Side-chain swaps in a nanobody against an ester cyclase

The target is an ester cyclase from Actinomycetota.

Target sequence: MLEAFVAEDVVEHQRGNSPGLDGVKAVANVLHRWMSDFSLTVEDVVVAGDVVWTRNRARGINTGSVMGLAPTNQPLEVDVFDVGRFENDKMVEHWGVADQLGLLLQVGFDPRTAGRQRA

Starting nanobody (VHH), numbered sequentially rather than by an antibody scheme: QVQLQESGGGSVQAGGSLTLSCAASGYSLSVHVVGWFRQAPGKENEGVAAIGFTGKGKTYADSVKGRFTISRDNAKDTVYLRMNSLKPEDTAIYYCASVPPPIIPDSSPAYWGQGTQVTVSS

Here is the predicted structure of the unmutated complex.
Amino acid sequence: MLEAFVAEDVVEHQRGNSPGLDGVKAVANVLHRWMSDFSLTVEDVVVAGDVVWTRNRARGINTGSVMGLAPTNQPLEVDVFDVGRFENDKMVEHWGVADQLGLLLQVGFDPRTAGRQRA
Amino acid sequence: QVQLQESGGGSVQAGGSLTLSCAASGYSLSVHVVGWFRQAPGKENEGVAAIGFTGKGKTYADSVKGRFTISRDNAKDTVYLRMNSLKPEDTAIYYCASVPPPIIPDSSPAYWGQGTQVTVSS
């Protein structure tokens, strides 16, 4: 039923996400592969005309491999911000960002030190 | 306390009409997609109808198209299911569920009501 409220050709602005309804589903599949007990809670919502802004918290247990790293089997908690533009109650356009640095640190990778050069 | 509560169930003769209500307390439905589901004795849960948060987007199960109408009143945080031309096959417990954005099929959380009985006698 929820597929009726996302446009088949939804425009995706978030880098790393594929376009279209299939892209939205692919993100969900990746999240379920990375963690068990996945949940998403809406912490705040703002509506501005046909645009809806949400601040969300994603949670789960890191039981799957993220970027080739061994699972930590520890809790993950990530802030996720989403913006959707709607036409006739279908999401036709999406922007989003997650706390990717926080995610990477929790799964054992610190990109801030990976590219450092000797001085 | 966050709650979603159905009302308006009851008994009616075949061909009759009922209107179900789904009211939220402790949160706003104004940005939620709301759906109605039903479970008849010995059968699996079936999606009946869903409505988008502006009220313009609606979808219905084939078995109820033309007979059931979903609507919403965001000022009252309430969604309605008007059921006309009721048949004995419509006998079930009816549940509502609400889903906030972001809308992610198969992954979005839902709030569920407790259910209301509808019985249609021949």

Every structure and binding outcome here is a computed prediction, with no experimental measurement behind it.

1. Does the G57S/P102V/I103L variant enhance predicted binding to the target? Yes, it does, and it becomes the baseline. In the binder's CDR3, Pro102 lay against target Leu40 and Asp82, whereas Val102 reaches across the strand residues Val52, Thr54, Asp82, Val83, Gly84, Phe86 and Met91. Binder residue 103 moves from target Leu2 and Val6 to Leu40, Asn56 and Asp82. In CDR2, Ser57 adds a hydrogen bond to the backbone of target Asn88. A better fit against the largely nonpolar strands may explain the gain, but no single swap can take the credit.

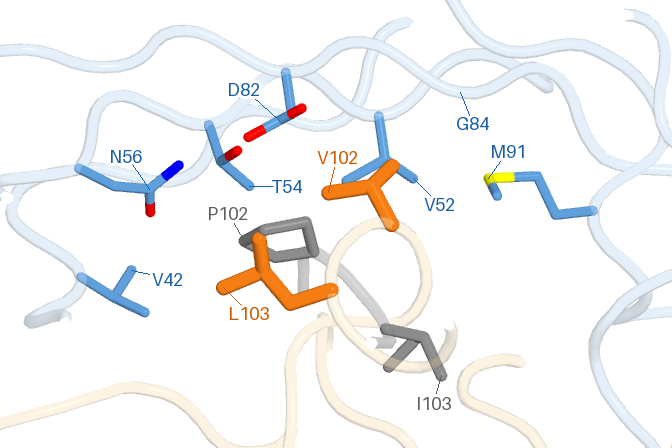
P102V and I103L near target Val52, Asn56, Asp82 and Met91, with old side chains gray, new ones orange and target residues blue. These views use one predicted model apiece and draw its polar contacts as dashes; the text counts only contacts that most of the models share.

2. Does K56S reduce predicted binding to the target? No, binding holds. Lys56 in CDR2 only grazes the target's loop residue Asp89, while Ser56 hydrogen-bonds to it through backbone and side chain. Binder Gly55 also gains a backbone bond to Asp89, but binder Ser57 loses its bond to target Asn88. These changes may offset each other, and the baseline stays as it is.

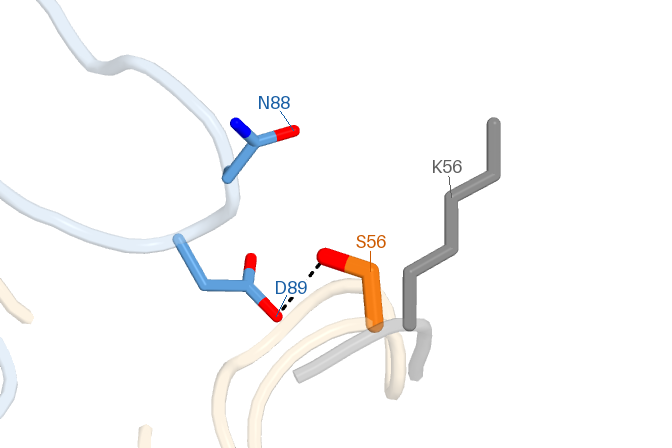
K56S beside target Asn88 and Asp89.

3. Is modelled binding impaired by G55Y/P100F/P109F? Yes, severely, and the swaps are dropped. In CDR3, Phe100 adds target Val45 to proline's contact with Val42, and Phe109 settles against target Phe38 and Leu40. Tyr55 in CDR2, like the glycine, hardly meets target Asp89. Meanwhile, binder Val102 loses target Val83 and Gly84, and binder Leu103 loses Asn56. Replacing glycine and prolines with bulky rings may distort the loops, though this round cannot show which swap is responsible.

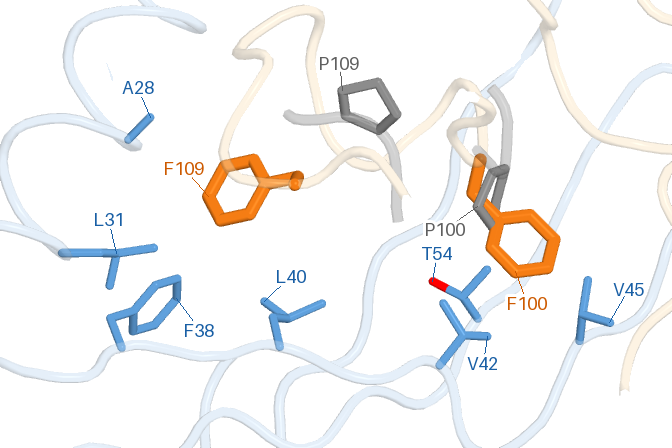
P100F and P109F with target Phe38, Leu40, Val42 and Val45.

4. Does the V31I/K56H/Y111M variant enhance computed binding? No, it reduces binding, so the baseline stands. Ile31 in CDR1 rests on target Val45 and Val47 just as valine does, and His56 is as marginal to target Asp89 as lysine. Met111 gives up tyrosine's faint contact with target Val42, and binder Val102 slips off target Val83. These small differences do not clearly explain the decline.

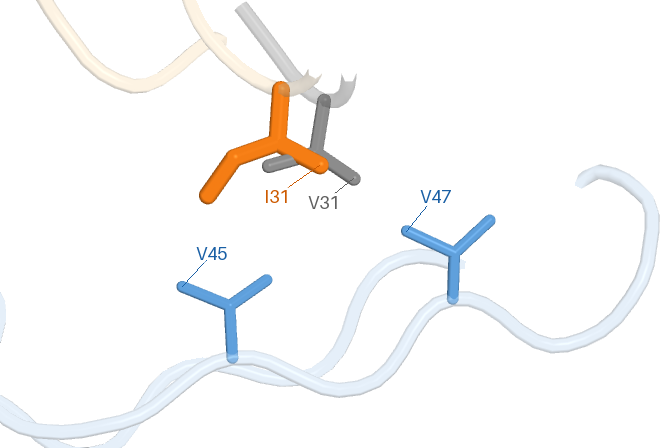
V31I next to target Val45 and Val47.

5. Does G52R/T59Y/P105L reduce predicted binding? Yes, greatly, and the variant is set aside. It cannot be placed reliably on the target, so its contacts are unknown. In the baseline, binder Gly52 sits near target Phe5 and Asp89, Thr59 lies against target Met1, Ala4 and Phe5, and Pro105 meets target Val6 and Val24. The much larger arginine and tyrosine may crowd CDR2 against the target's N-terminal helix.

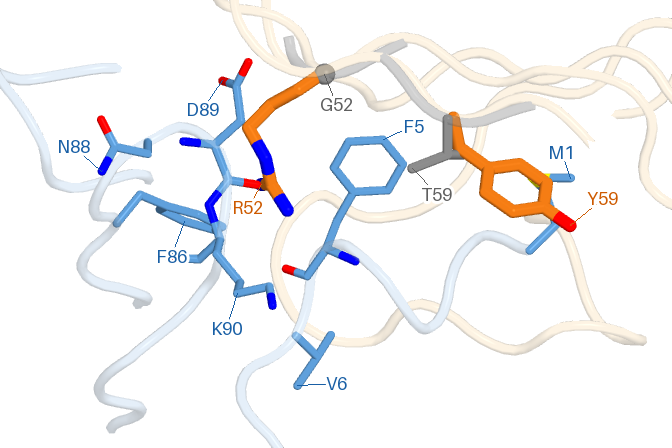
T59Y and G52R, with the variant laid onto the earlier design's pose, near target Met1, Phe5 and Asp89.

6. Is predicted binding impaired by P101R? Yes, badly, and proline stays. Pro101 in CDR3 nestles against target Val52 and Phe86, whereas the arginine variant yields no trustworthy binding geometry. A long, charged side chain probably suits this nonpolar patch poorly, and losing the proline ring may also loosen the loop.

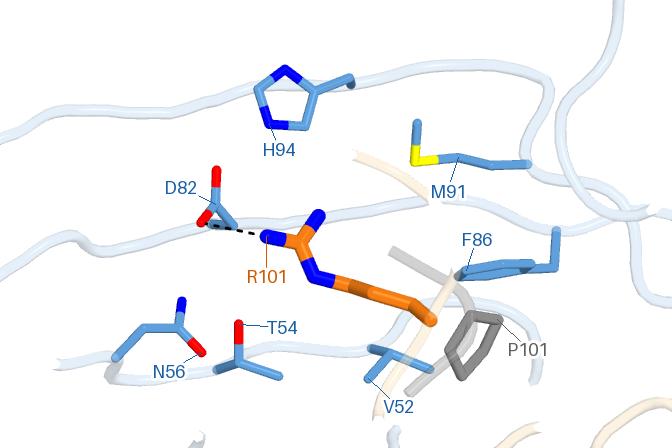
P101R among target Val52, Thr54, Asp82 and Phe86.

7. Does the P105L variant enhance modelled binding? No, binding is essentially unaltered, and the swap is not kept. Leu105 in CDR3 retains proline's contacts with target Val6 and Val24 and adds Leu2 and Glu3. In exchange, binder Phe37, Ile104 and Ser57 lose their respective links to target Leu2, Val6 and Asn88. Since P105L is tolerated alone, the large drop in round 5 probably involves G52R, T59Y or both.

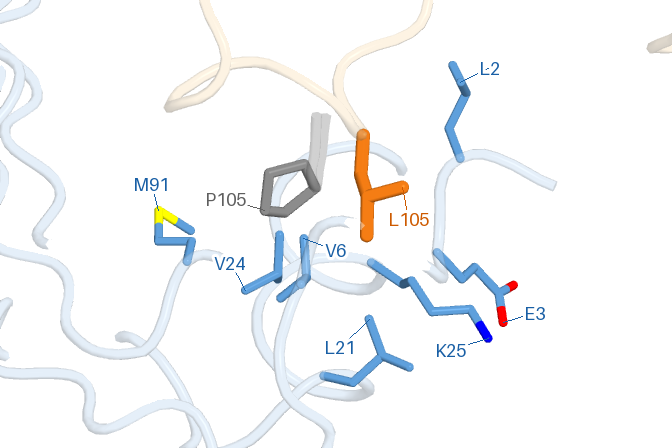
P105L with target Leu2, Glu3, Val6 and Val24.

8. Does D106Y reduce computed binding to the target? No, it increases it, and Tyr106 joins the baseline. Asp106 in CDR3 only brushes target Ala28 and Leu40. Tyrosine lies against target Leu31, Leu40 and Asp82 and hydrogen-bonds to Asp82. It appears well matched to this mixed surface, offering a ring to the leucines and a hydroxyl to the carboxylate. Removing a negative charge from the neighborhood of Asp82 may help too.

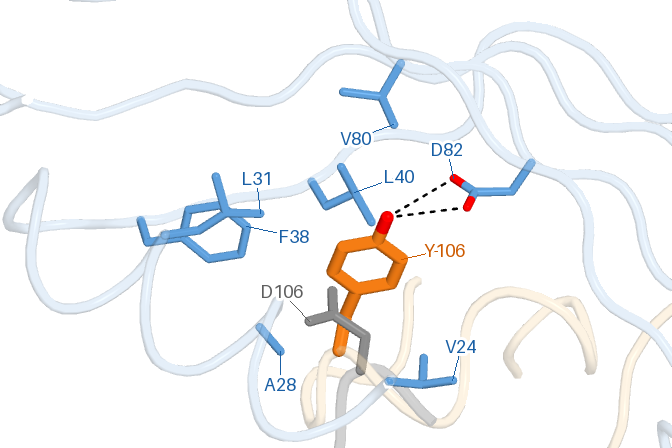
D106Y among target Ala28, Leu31, Leu40 and Asp82.

9. Is predicted binding impaired by F53M/K56S/P100I? Not at all; it's enhanced, and all three swaps carry forward. Met53 in CDR2 keeps phenylalanine's contacts with target Val52 and Phe86 but lets go of Asp89, to which binder Ser56 and Gly55 gain hydrogen bonds. Ile100 extends from target Val42 to Val45 and Thr54, while a few contacts elsewhere lapse, including that of binder Val31 with Val45. K56S alone was neutral on an earlier baseline, so the benefit may come from the other swaps or from the combination.

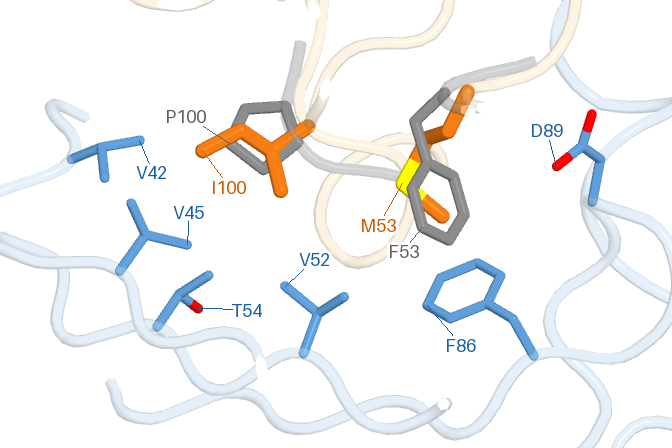
F53M and P100I with target Val42, Val45, Val52 and Phe86.

10. Does the S108E variant enhance predicted binding? No, binding is about the same, and the baseline keeps serine. Ser108 in CDR3 has no lasting contact with the target, and glutamate only skims target Phe38 and Ser39. The position seems peripheral enough to carry a charge with little effect.

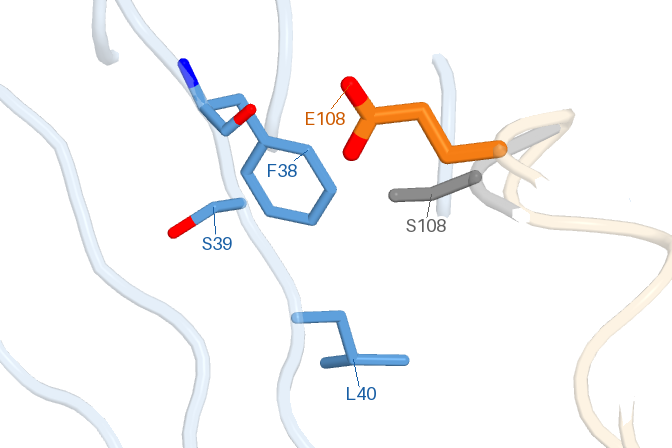
S108E near target Phe38, Ser39 and Leu40.

11. Does A110I reduce modelled binding? No, it increases it, and the variant becomes the baseline. Neither alanine nor isoleucine at this CDR3 position makes a persistent contact with the target. The binder's neighboring Pro109, however, now rests on target Leu40 and Val42. The effect may therefore be indirect, with the branched side chain steadying the loop against the target's strand.

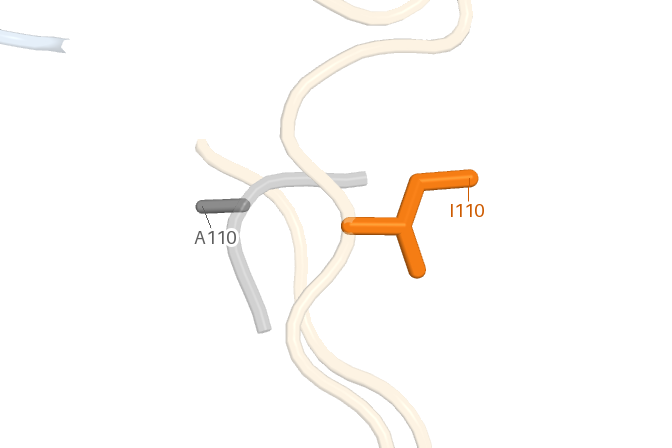
A110I, with no target residue close enough to be drawn.

12. Is computed binding impaired by V102I? Yes, it is, and valine stays. Ile102 keeps valine's contacts with target Val52, Asp82, Val83, Phe86 and Met91 and adds Gly84. Elsewhere, binder Met53 loses target Val52 and binder Val31 gains target Val45. The contacts alone do not explain the loss, though the site may be too snug for an extra methyl group.

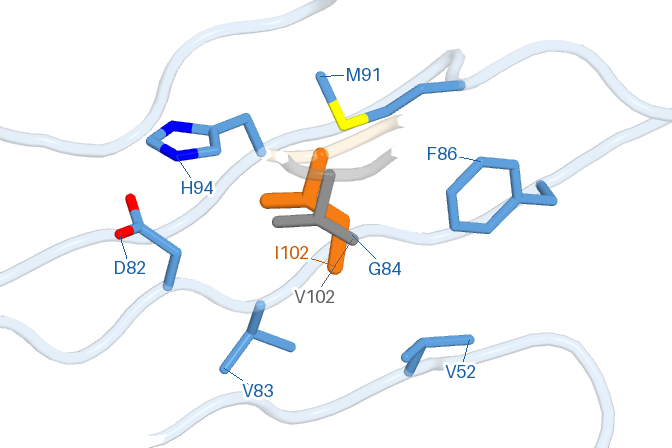
V102I among target Val52, Gly84, Phe86 and Met91.

13. Does the V31I/S57H/I104F variant enhance predicted binding? No, it reduces binding and is discarded. Ile31 makes firmer contact with target Val45. His57 keeps serine's contacts, reaches target Lys90 and hydrogen-bonds to the backbone of target Ala4. In CDR3, however, Phe104 meets target Val24 in place of isoleucine's Leu2, Glu3 and Val6, and binder Met53 and Val102 both lose target Val52. Lost nonpolar packing may outweigh the additions, although the swaps' effects cannot be separated.

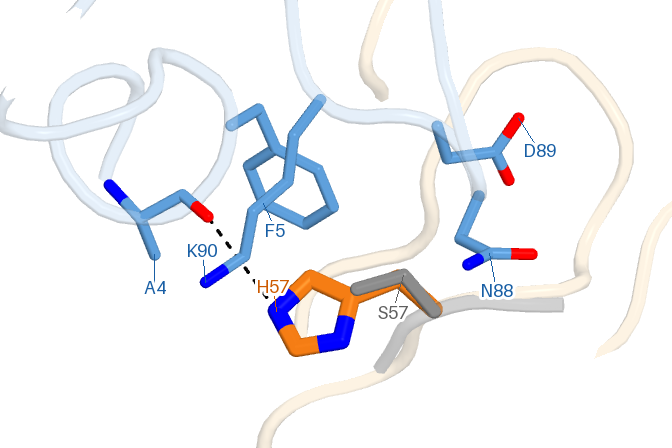
S57H beside target Ala4, Phe5, Asp89 and Lys90.

14. Does S57N reduce predicted binding? No, binding holds, and the baseline is unchanged. Like serine, Asn57 in CDR2 touches target Phe5 and makes a backbone hydrogen bond to Asp89. It adds a bond to the backbone of target Asn88 without evident benefit, perhaps because that bond merely replaces one to water.

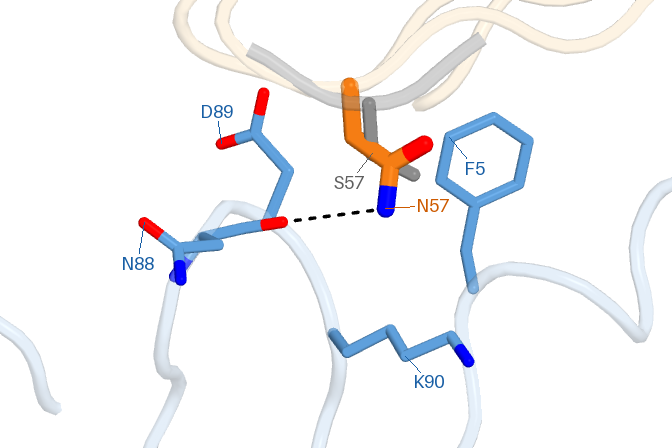
S57N beside target Phe5, Asn88 and Asp89.

15. Is modelled binding impaired by I51V/S57R/I104V? Yes, it is impaired, and none of the swaps is kept. Binder residue 51 still just grazes target Phe5, and Val104 retains isoleucine's partners. Arg57 gains a hydrogen bond to the backbone of target Asn88 but brings its positive charge close to target Lys90. Among other shifts, binder Val102 trades target Val52 and Phe86 for Thr54. Charge repulsion and disturbed CDR3 packing are both plausible causes.

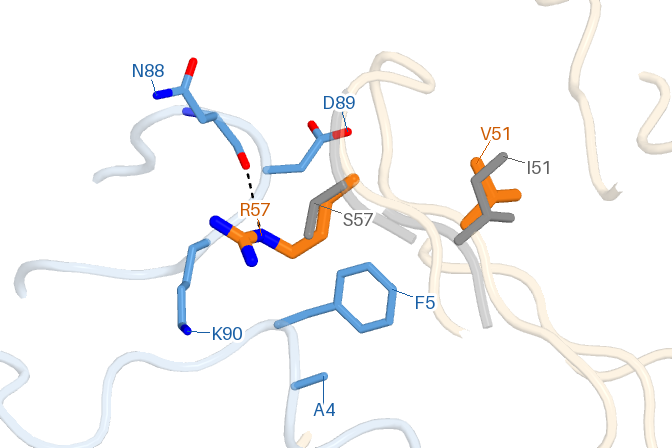
S57R and I51V near target Phe5, Asn88 and Lys90.

16. Does the S56F variant enhance computed binding? No, binding is much the same, so serine remains. Phe56 in CDR2 keeps the backbone hydrogen bond to target Asp89 and exchanges serine's side-chain bond for a contact with target Asn88. Together with round 2, this suggests that the side chain here matters little.

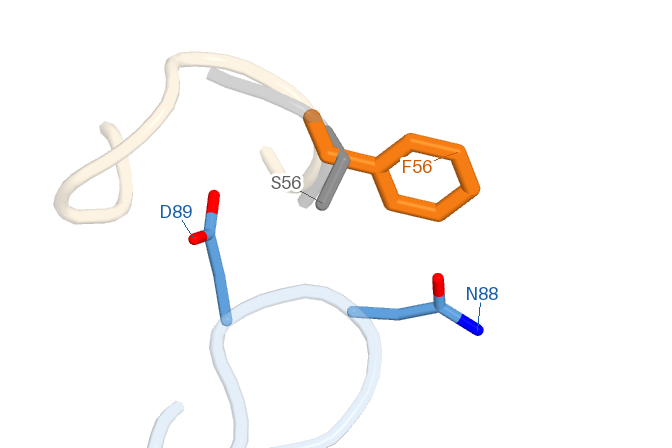
S56F next to target Asn88 and Asp89.

The best design overall is the baseline from round 11. It carries F53M/K56S/G57S/P100I/P102V/I103L/D106Y/A110I, has a confidently modelled interface and is predicted to bind far better than the starting nanobody.

Final sequence: QVQLQESGGGSVQAGGSLTLSCAASGYSLSVHVVGWFRQAPGKENEGVAAIGMTGSSKTYADSVKGRFTISRDNAKDTVYLRMNSLKPEDTAIYYCASVIPVLIPYSSPIYWGQGTQVTVSS

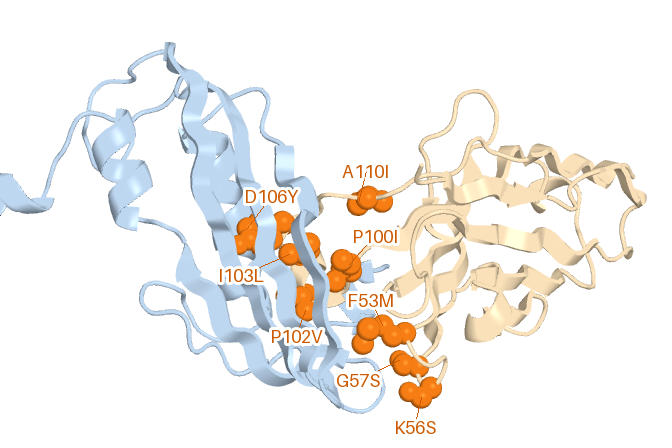
The whole final complex, with the target pale blue, the binder pale orange and the side chains that differ from the start as orange spheres.

The predictions favor a largely nonpolar CDR3 fitted closely to the target's strands. Binder Ile100 covers target Val42, Pro101 meets Phe86, Val102 sits among Val52, Phe86 and Met91, and Leu103 lies on Leu40, Asn56 and Asp82. At binder position 106 they favor tyrosine, which combines packing against leucines with a hydrogen bond to target Asp82. Isoleucine is preferred to alanine at 110, apparently as support for the loop.

The target's N-terminal segment is held by small or nonpolar binder residues: Val33, Phe37, Ala50, Thr59 and Ile104. Target Asp89 takes hydrogen bonds from binder residues 54 to 57, largely through the backbone. Position 56 accepts varied side chains, and a small polar serine or asparagine suits 57.

The predictions argue against arginine at binder position 101 and even the modest enlargement to isoleucine at 102. Less certainly, because the evidence comes from combined swaps, they discourage a positive charge near target Lys90, bulky residues at binder positions 52 and 59, and aromatic rings at 55, 100, 104 and 109. Added contacts tend not to improve predicted binding when they come at the cost of the packing around binder Val102.